Target, a thioredoxin from Lasiosphaeriaceae: MTVHSIPNDAAFEEAIKSNKIAIVDIGAEWCPDCRATNPIFQRQSEDEKYKGIFFAKLNVDDLKPLSTSLDVRKIPTFLLYKDGVEVARLIEPKQPKLLLDFVEAGL

Starting nanobody: QVQLVESGGGSVQAGGSLRLSCAASGRTGSVPVVAWFRQAPGKERENVAVIITSGGSAYYAESVKGRFTISRDNAKNTVYLQMNSLKPEDTAVYYCAATPTLTDEPREAERYDYWGQGTQVTVSS

The two are predicted to dock like this:
């Protein structure tokens, strides 16, 4: 299990449409808060408890029009999709527990 | 798209208990953050409690901590506020609110997208 990189719009659409549950980490390499959340998100992706969740990430610098259309104004932002529809989002968590609770909401 | 309906309000003597319910319905089903707010006459609406989805994390205003408990029944898509040891200063209209957006500051009313119509709670001396 791993966090899958999304390189383009088509890959994003496939990730949310082809998986019953997907969580997408929207961030950037220059982002200190993103670097703080990355290892937590990676560890969750490897936890058997969440094997039904497709974990993905995308870089706003590579996919600016997509991130804008998703109304992502702050990073990191995590999007929860169920059956191809965004049902929740987590914006700039400062506490690790909030990210843990958010991923748990995917179950 | 989400509709919230509160119930369980009413009148009670000080020291008594009430349980408020907030039933959610609509196109999306469940929402990850549900909160109770209250507004007393002449005062601003204030947060009472917040619950975050299946993890069950809950936050309380200091004025109600130890007396009120927020909980969720996922099967019924309903959130409860159990209010014990009620005081006259708990008299207010209680509102259920919900949002699909989590942040570290879930107590601000401006963060909530969906609101119920409110239910009156009156606590007499």
């Amino acid at each position: 299990m791993t966090v899958h990189s999304i390189p383009n719009d088509a890959a994003f659409e496939e990730a949310i449409k082809s998986n019953k549950i997907a969580i997408v980490d929207i961030g950037a390499e220059w982002c200190p808060d993103c670097r703080a959340t990355n290892p937590i998100f990676q560890r969750q992706s490897e936890d058997e408890k969440y094997k039904g969740i497709f974990f993905a990430k995308l870089n706003v610098d590579d996919l600016k029009p997509l991130s804008t259309s998703l109304d992502v104004r702050k990073i990191p932002t995590f999007l929860l999709y169920k059956d191809g529809v965004e049902v929740a989002r987590l914006i700039e968590p400062k506490q690790p527990k909030l990210l843990l609770d958010f991923v748990e909401a995917g179950l | 798209q989400v509709q919230l309906v509160e119930s369980g309000g009413g009148s009670v003597q000080a020291g008594g208990s009430l349980r408020l319910s907030c039933a959610a319905s609509g196109r999306t089903g469940s929402v990850p953050v549900v909160a109770w707010f209250r507004q007393a006459p002449g005062k601003e609406r204030e947060n009472v409690a917040v619950i975050i989805t299946s993890g069950g994390s809950a936050y309380y205003a200091e004025s109600v901590k130890g007396r009120f408990t927020i909980s969720r029944d996922n099967a019924k898509n309903t959130v409860y506020l159990q209010m014990n040891s009620l005081k006259p200063e708990d008299t207010a209209v209680y509102y259920c609110a919900a949002t699909p957006t989590l942040t570290d500051e879930p107590r601000e009313a401006e963060r909530y997208d969906y609101w119920g119509q409110g239910t009156q709670v009156t606590v007499s001396s």

The site covers the target's V87–I91 strand, E92–Q95 loop and K97–A105 helix. Numbering is sequential along each chain, with no antibody scheme, and every mutation is in the binder. All structures and effects come from computed predictions of the interface, not from measurements.

## Round 1: P32→K

Q: P32, in CDR1, rests against target A88. Is the predicted effect of P32→K on affinity enhancing, neutral or detrimental?

A: Strongly detrimental. The variant has no reliable modelled placement. A charged side chain probably suits this nonpolar spot poorly.

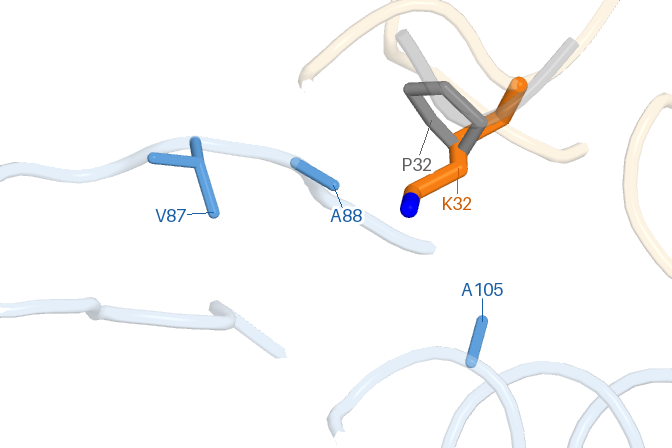
P32→K near target V87, A88 and A105, with the old side chain gray, the new one orange and target residues blue. Throughout, dashed lines are the polar contacts of just the one model drawn; the text counts only contacts that most of the models share.

## Round 2: T101→Y

Q: T101, in CDR3, lies against target R89 and I91. How does T101→Y fare in the prediction?

A: Far worse, and how it would dock is uncertain. Compact threonine suits an extended backbone, and a large ring may not fit beside the target strand.

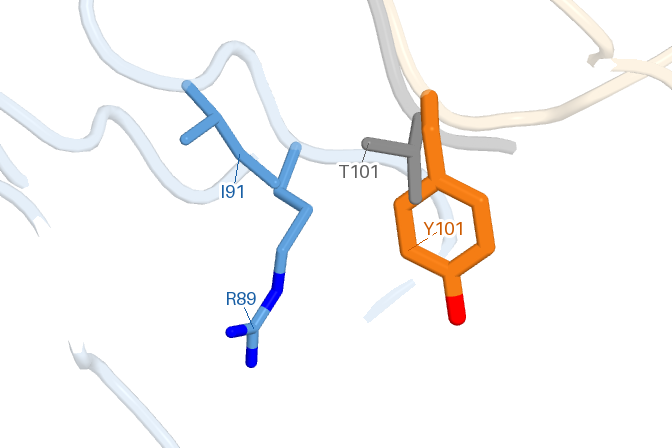
T101→Y with target R89 and I91.

## Round 3: S57→Y

Q: S57, in CDR2, hydrogen-bonds to target K97 and D101. With S57→Y, would the binder be expected to hold more firmly?

A: No, less firmly. Tyrosine only grazes those residues, probably because its hydroxyl sits too far out to replace serine's.

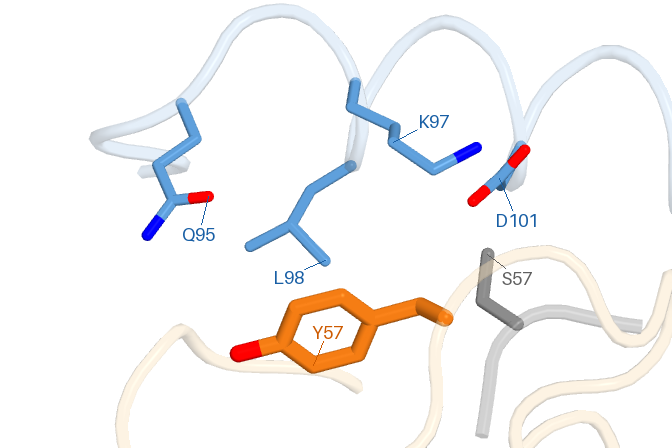
S57→Y with target Q95, K97, L98 and D101.

## Round 4: P100→K

Q: P100, in CDR3, pairs backbone to backbone with target R89. What does P100→K do to predicted binding?

A: Nothing notable. Lysine keeps that hydrogen bond and adds contact with target V87 and A88, so the backbone seems to matter most here. The working design keeps proline.

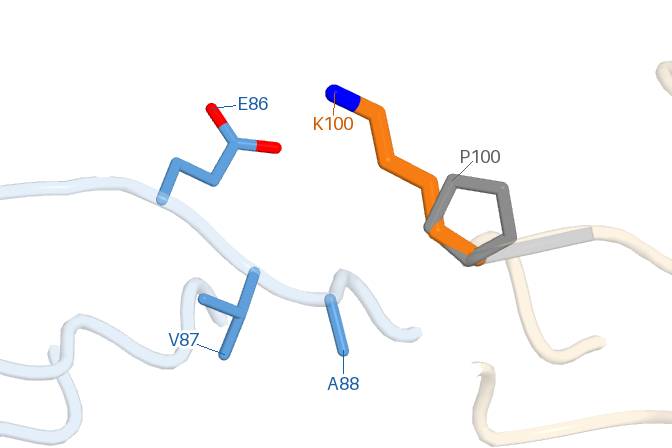
P100→K with target E86, V87 and A88.

## Round 5: T103→S

Q: T103, in CDR3, brushes target I91 and L98. How would you classify the effect of T103→S on computed affinity?

A: Detrimental. Serine makes similarly faint contacts, but binder L102 loses its packing against target L98. Threonine's methyl may help hold the loop in shape.

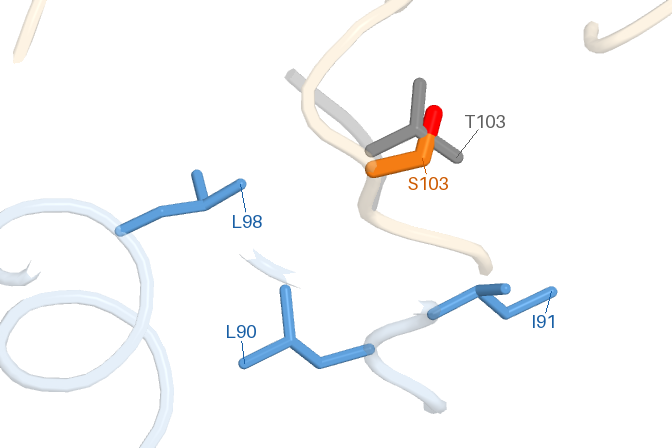
T103→S with target L90, I91 and L98.

## Round 6: T53→R

Q: T53, in CDR2, sits against target A105. How does T53→R compare with the working design?

A: It is predicted to fare worse. Arginine lands near target K82, so repulsion between positive charges is a likely cause.

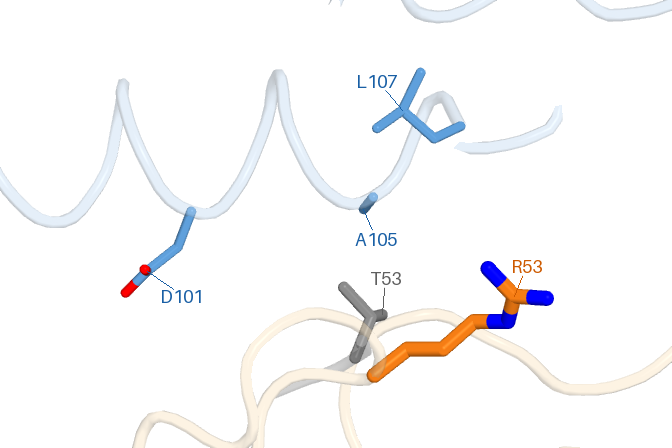
T53→R with target D101, A105 and L107.

## Round 7: S54→D

Q: S54, in CDR2, lightly touches target E104 and A105. Would S54→D give a firmer modelled hold?

A: No, a looser one. Aspartate has no lasting target contact, perhaps because the acidic E104 repels it.

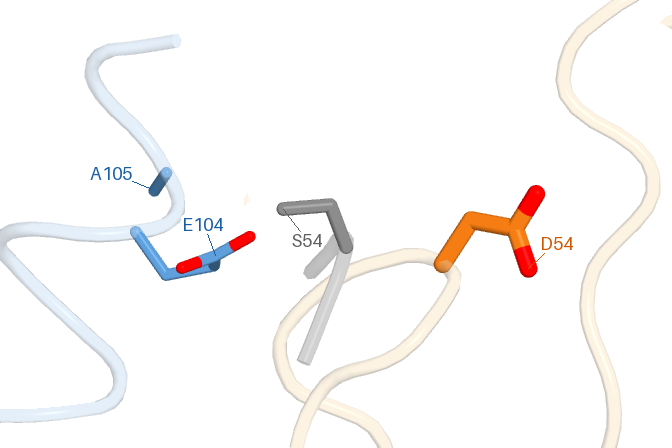
S54→D with target E104 and A105.

## Round 8: P106→F

Q: P106, in CDR3, has no consistent contact with the target. What is P106→F expected to do to binding?

A: Strengthen it. Phenylalanine reaches target L98, and binder S57 gains packing against target D101. Covering the leucine with a nonpolar ring plausibly explains the gain. F106 enters the working design.

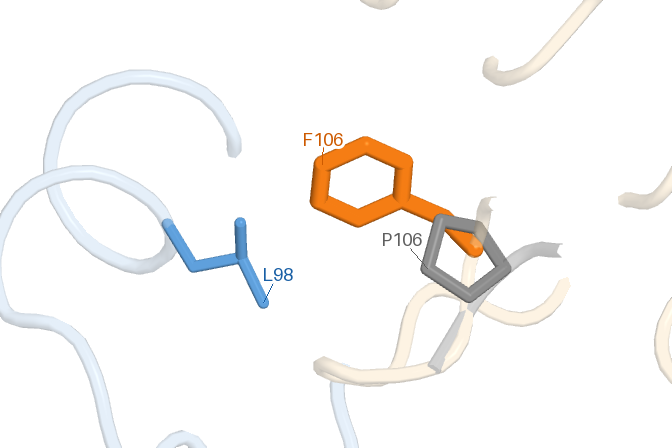
P106→F with target L98.

## Round 9: Y59→K

Q: Y59, in CDR2, hydrogen-bonds to target D101. Does Y59→K enhance predicted affinity, leave it alone or reduce it?

A: It reduces it greatly, leaving no dependable docked structure. Lysine could in principle pair with aspartate, but it lacks the ring's shape and may be repelled by target K97.

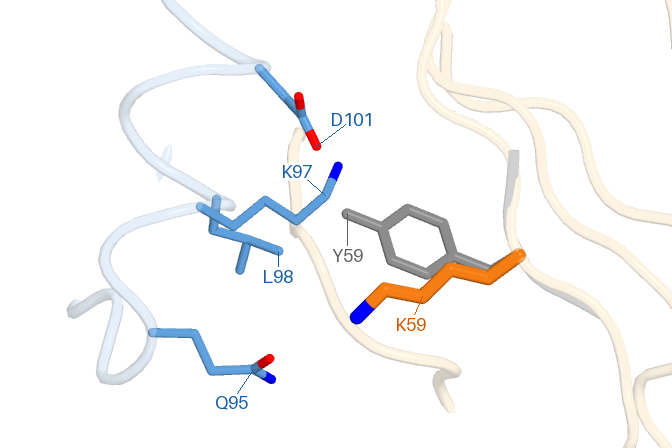
Y59→K, laid onto the earlier design's pose, with target Q95, K97, L98 and D101.

## Round 10: G29→S

Q: G29, in CDR1, makes no regular target contact. How does G29→S fare in the model?

A: About equally. Serine also stays clear of the target, while packing against target A105 passes from binder T53 to S54. The mutation is not kept.

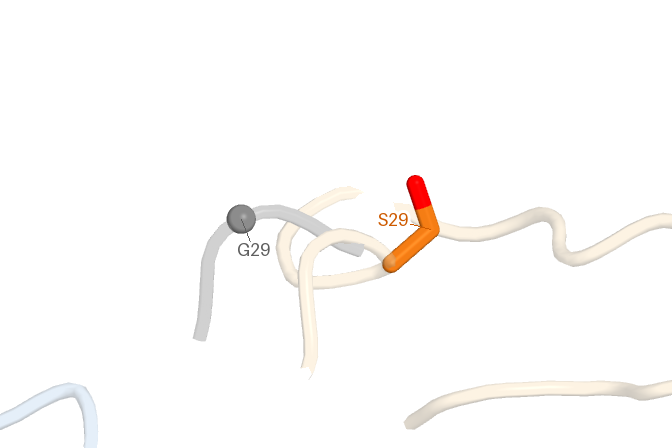
G29→S, with the old binder laid onto the new pose and no target residue close enough to draw.

## Round 11: T101→D

Q: Binder T101 still lies against target R89 and I91. Would T101→D tighten the predicted grip?

A: No, it loosens it sharply. Aspartate touches the same residues, so the contacts alone do not explain this. Together with round 2, it suggests a need for a small, uncharged side chain beside target I91, despite the nearby arginine.

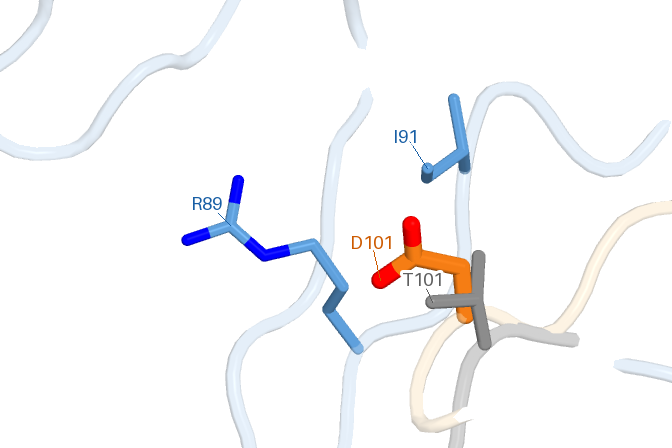
T101→D with target R89 and I91.

## Round 12: S30→I

Q: S30, in CDR1, just reaches target V87. What does S30→I do to computed binding?

A: It holds steady. Isoleucine packs against the valine, but this contact apparently adds little. Serine stays.

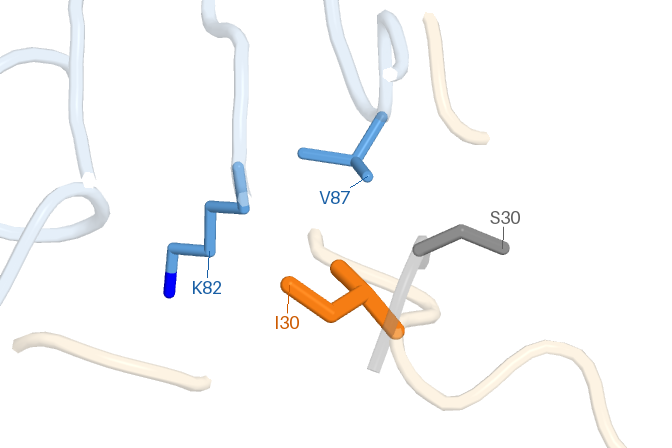
S30→I with target K82 and V87.

## Round 13: S30→A

Q: Starting again from S30 and its light touch on target V87, is S30→A predicted to be enhancing, neutral or detrimental?

A: Neutral. Alanine loses that touch at no evident cost, so the position seems tolerant. Serine again stays.

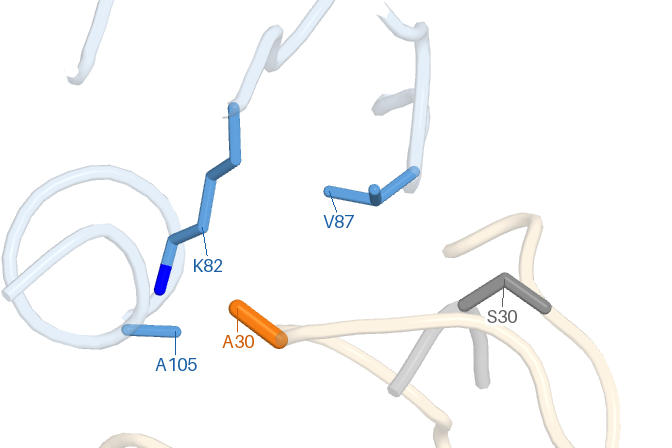
S30→A, with the old binder laid onto the new pose, near target K82, V87 and A105.

## Round 14: P32→M, R107→Y and E108→L

Q: P32 rests on target A88, while R107 and E108 in CDR3 have no stable target contacts. How do P32→M, R107→Y and E108→L fare together?

A: Better in the prediction, and all three join the working design. Methionine spans target A88, F102 and A105, while Y107 and L108 stay off the target. Binder L102 loses contact with target F102, and target D101 loses its packing with S57 and its hydrogen bond with Y59. Methionine may suit this nonpolar patch where lysine did not, but no single mutation can be credited.

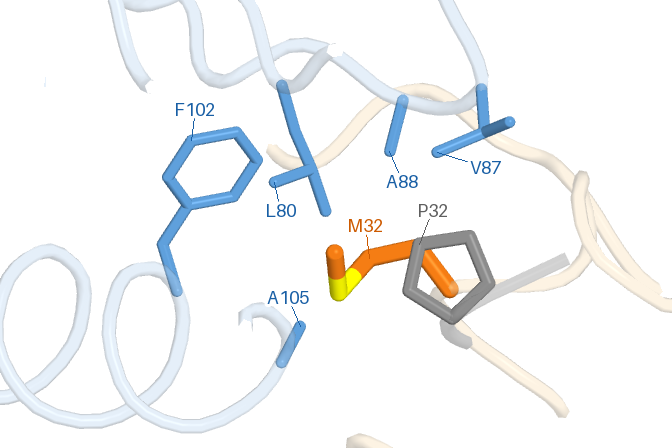
P32→M with target L80, V87, A88, F102 and A105.

## Round 15: D104→A

Q: D104, in CDR3, nestles against target P93, K94 and L98, hydrogen-bonding to Q95 and to the backbone of K94 and Q95. Would D104→A hold the target more firmly in the model?

A: No, less firmly. Alanine keeps only contact with K94. The carboxylate probably anchors CDR3 to the target loop through bonds that a methyl cannot form.

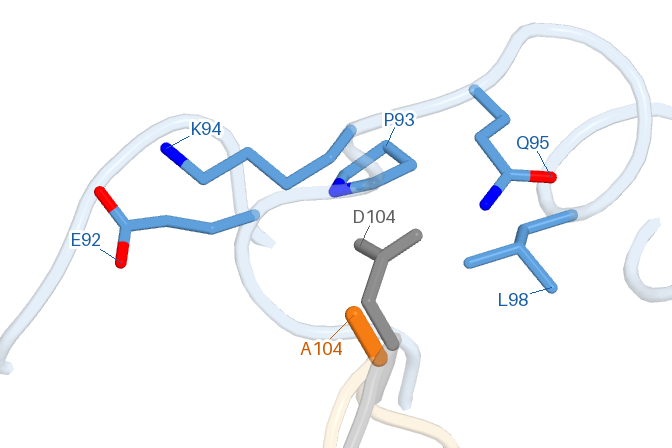
D104→A with target E92, P93, K94, Q95 and L98.

## Round 16: Y59→E, L102→Y and T103→V

Q: Binder Y59 now skims target K97, L98 and D101, and T103 skims I91 and L98. Binder L102 pairs with the backbone of target R89 and I91 and touches L90 and L98. What do Y59→E, L102→Y and T103→V do to predicted binding?

A: They weaken it. E59 loses touch with the target, and V103 packs against target I91. Y102 keeps the backbone bonds and L90 contact but trades target L98 for F102. Binder M32 loses its whole patch, although V31, T53 and P100 gain contacts with target V87, D101 and A88, respectively. The larger Y102 may crowd out methionine, but the three effects cannot be separated.

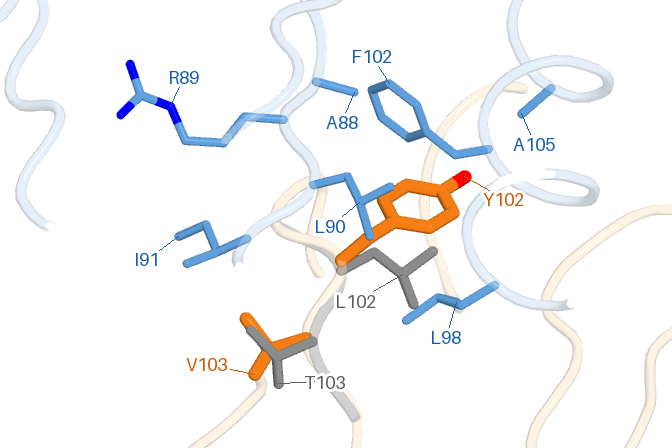
L102→Y and T103→V with the target's A88–I91 stretch, L98, F102 and A105.

## Round 17: G55→R

Q: G55, in CDR2, has only glancing contact with target E104. How would you classify the effect of G55→R on predicted affinity?

A: Enhancing. Arginine lies along target L100, D101 and E104 and forms a salt bridge with D101, a likely source of the gain. Binder S30 gains a hydrogen bond to the backbone of target V87, while S57 loses its bond to target K97. R55 is kept.

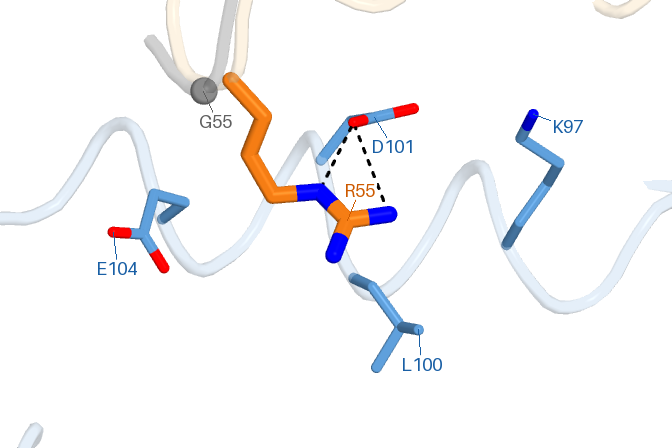
G55→R with target K97, L100, D101 and E104.

## What the predictions favor

The best design carries P32→M, G55→R, P106→F, R107→Y and E108→L. It is predicted to bind far better than the start, with a confidently modelled interface.

Final nanobody: QVQLVESGGGSVQAGGSLRLSCAASGRTGSVMVVAWFRQAPGKERENVAVIITSRGSAYYAESVKGRFTISRDNAKNTVYLQMNSLKPEDTAVYYCAATPTLTDEFYLAERYDYWGQGTQVTVSS

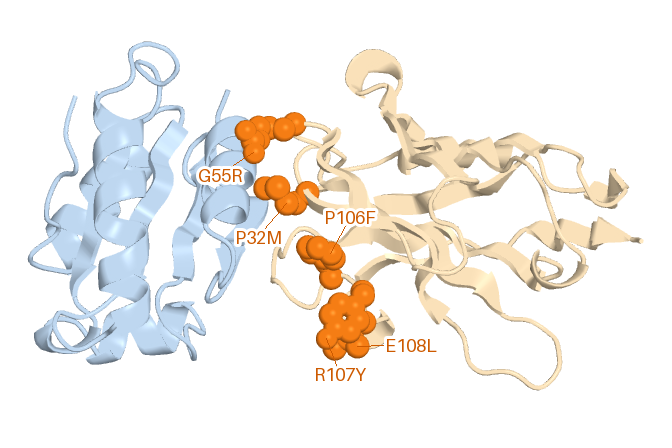
The final complex, with the target pale blue, the binder pale orange and side chains that differ from the start as orange spheres.

The predictions favor a CDR3 that pairs with the backbone of target R89 and I91 through binder positions 100 and 102. Position 100 accepts proline or lysine, while threonine is preferred at 101 and 103. Binder L102 covers target L90 and L98, and binder D104 supplies hydrogen bonds to the target's K94–Q95 loop.

Nonpolar side chains suit the adjoining surface. Binder M32 covers target A88, F102 and A105, though it was tried only with other mutations. F106 helps when introduced, although its contact with target L98 is not evident in the final model. The helix's acidic face favors arginine at binder 55, with small polar S54 and S57 and aromatic Y59 alongside. Binder 29 and 30 tolerate the substitutions tried.

In the binder, the predictions argue against lysine at 32 or 59, arginine at 53, aspartate at 54 or 101, tyrosine at 57 or 101, and trimming the side chains at 103 or 104.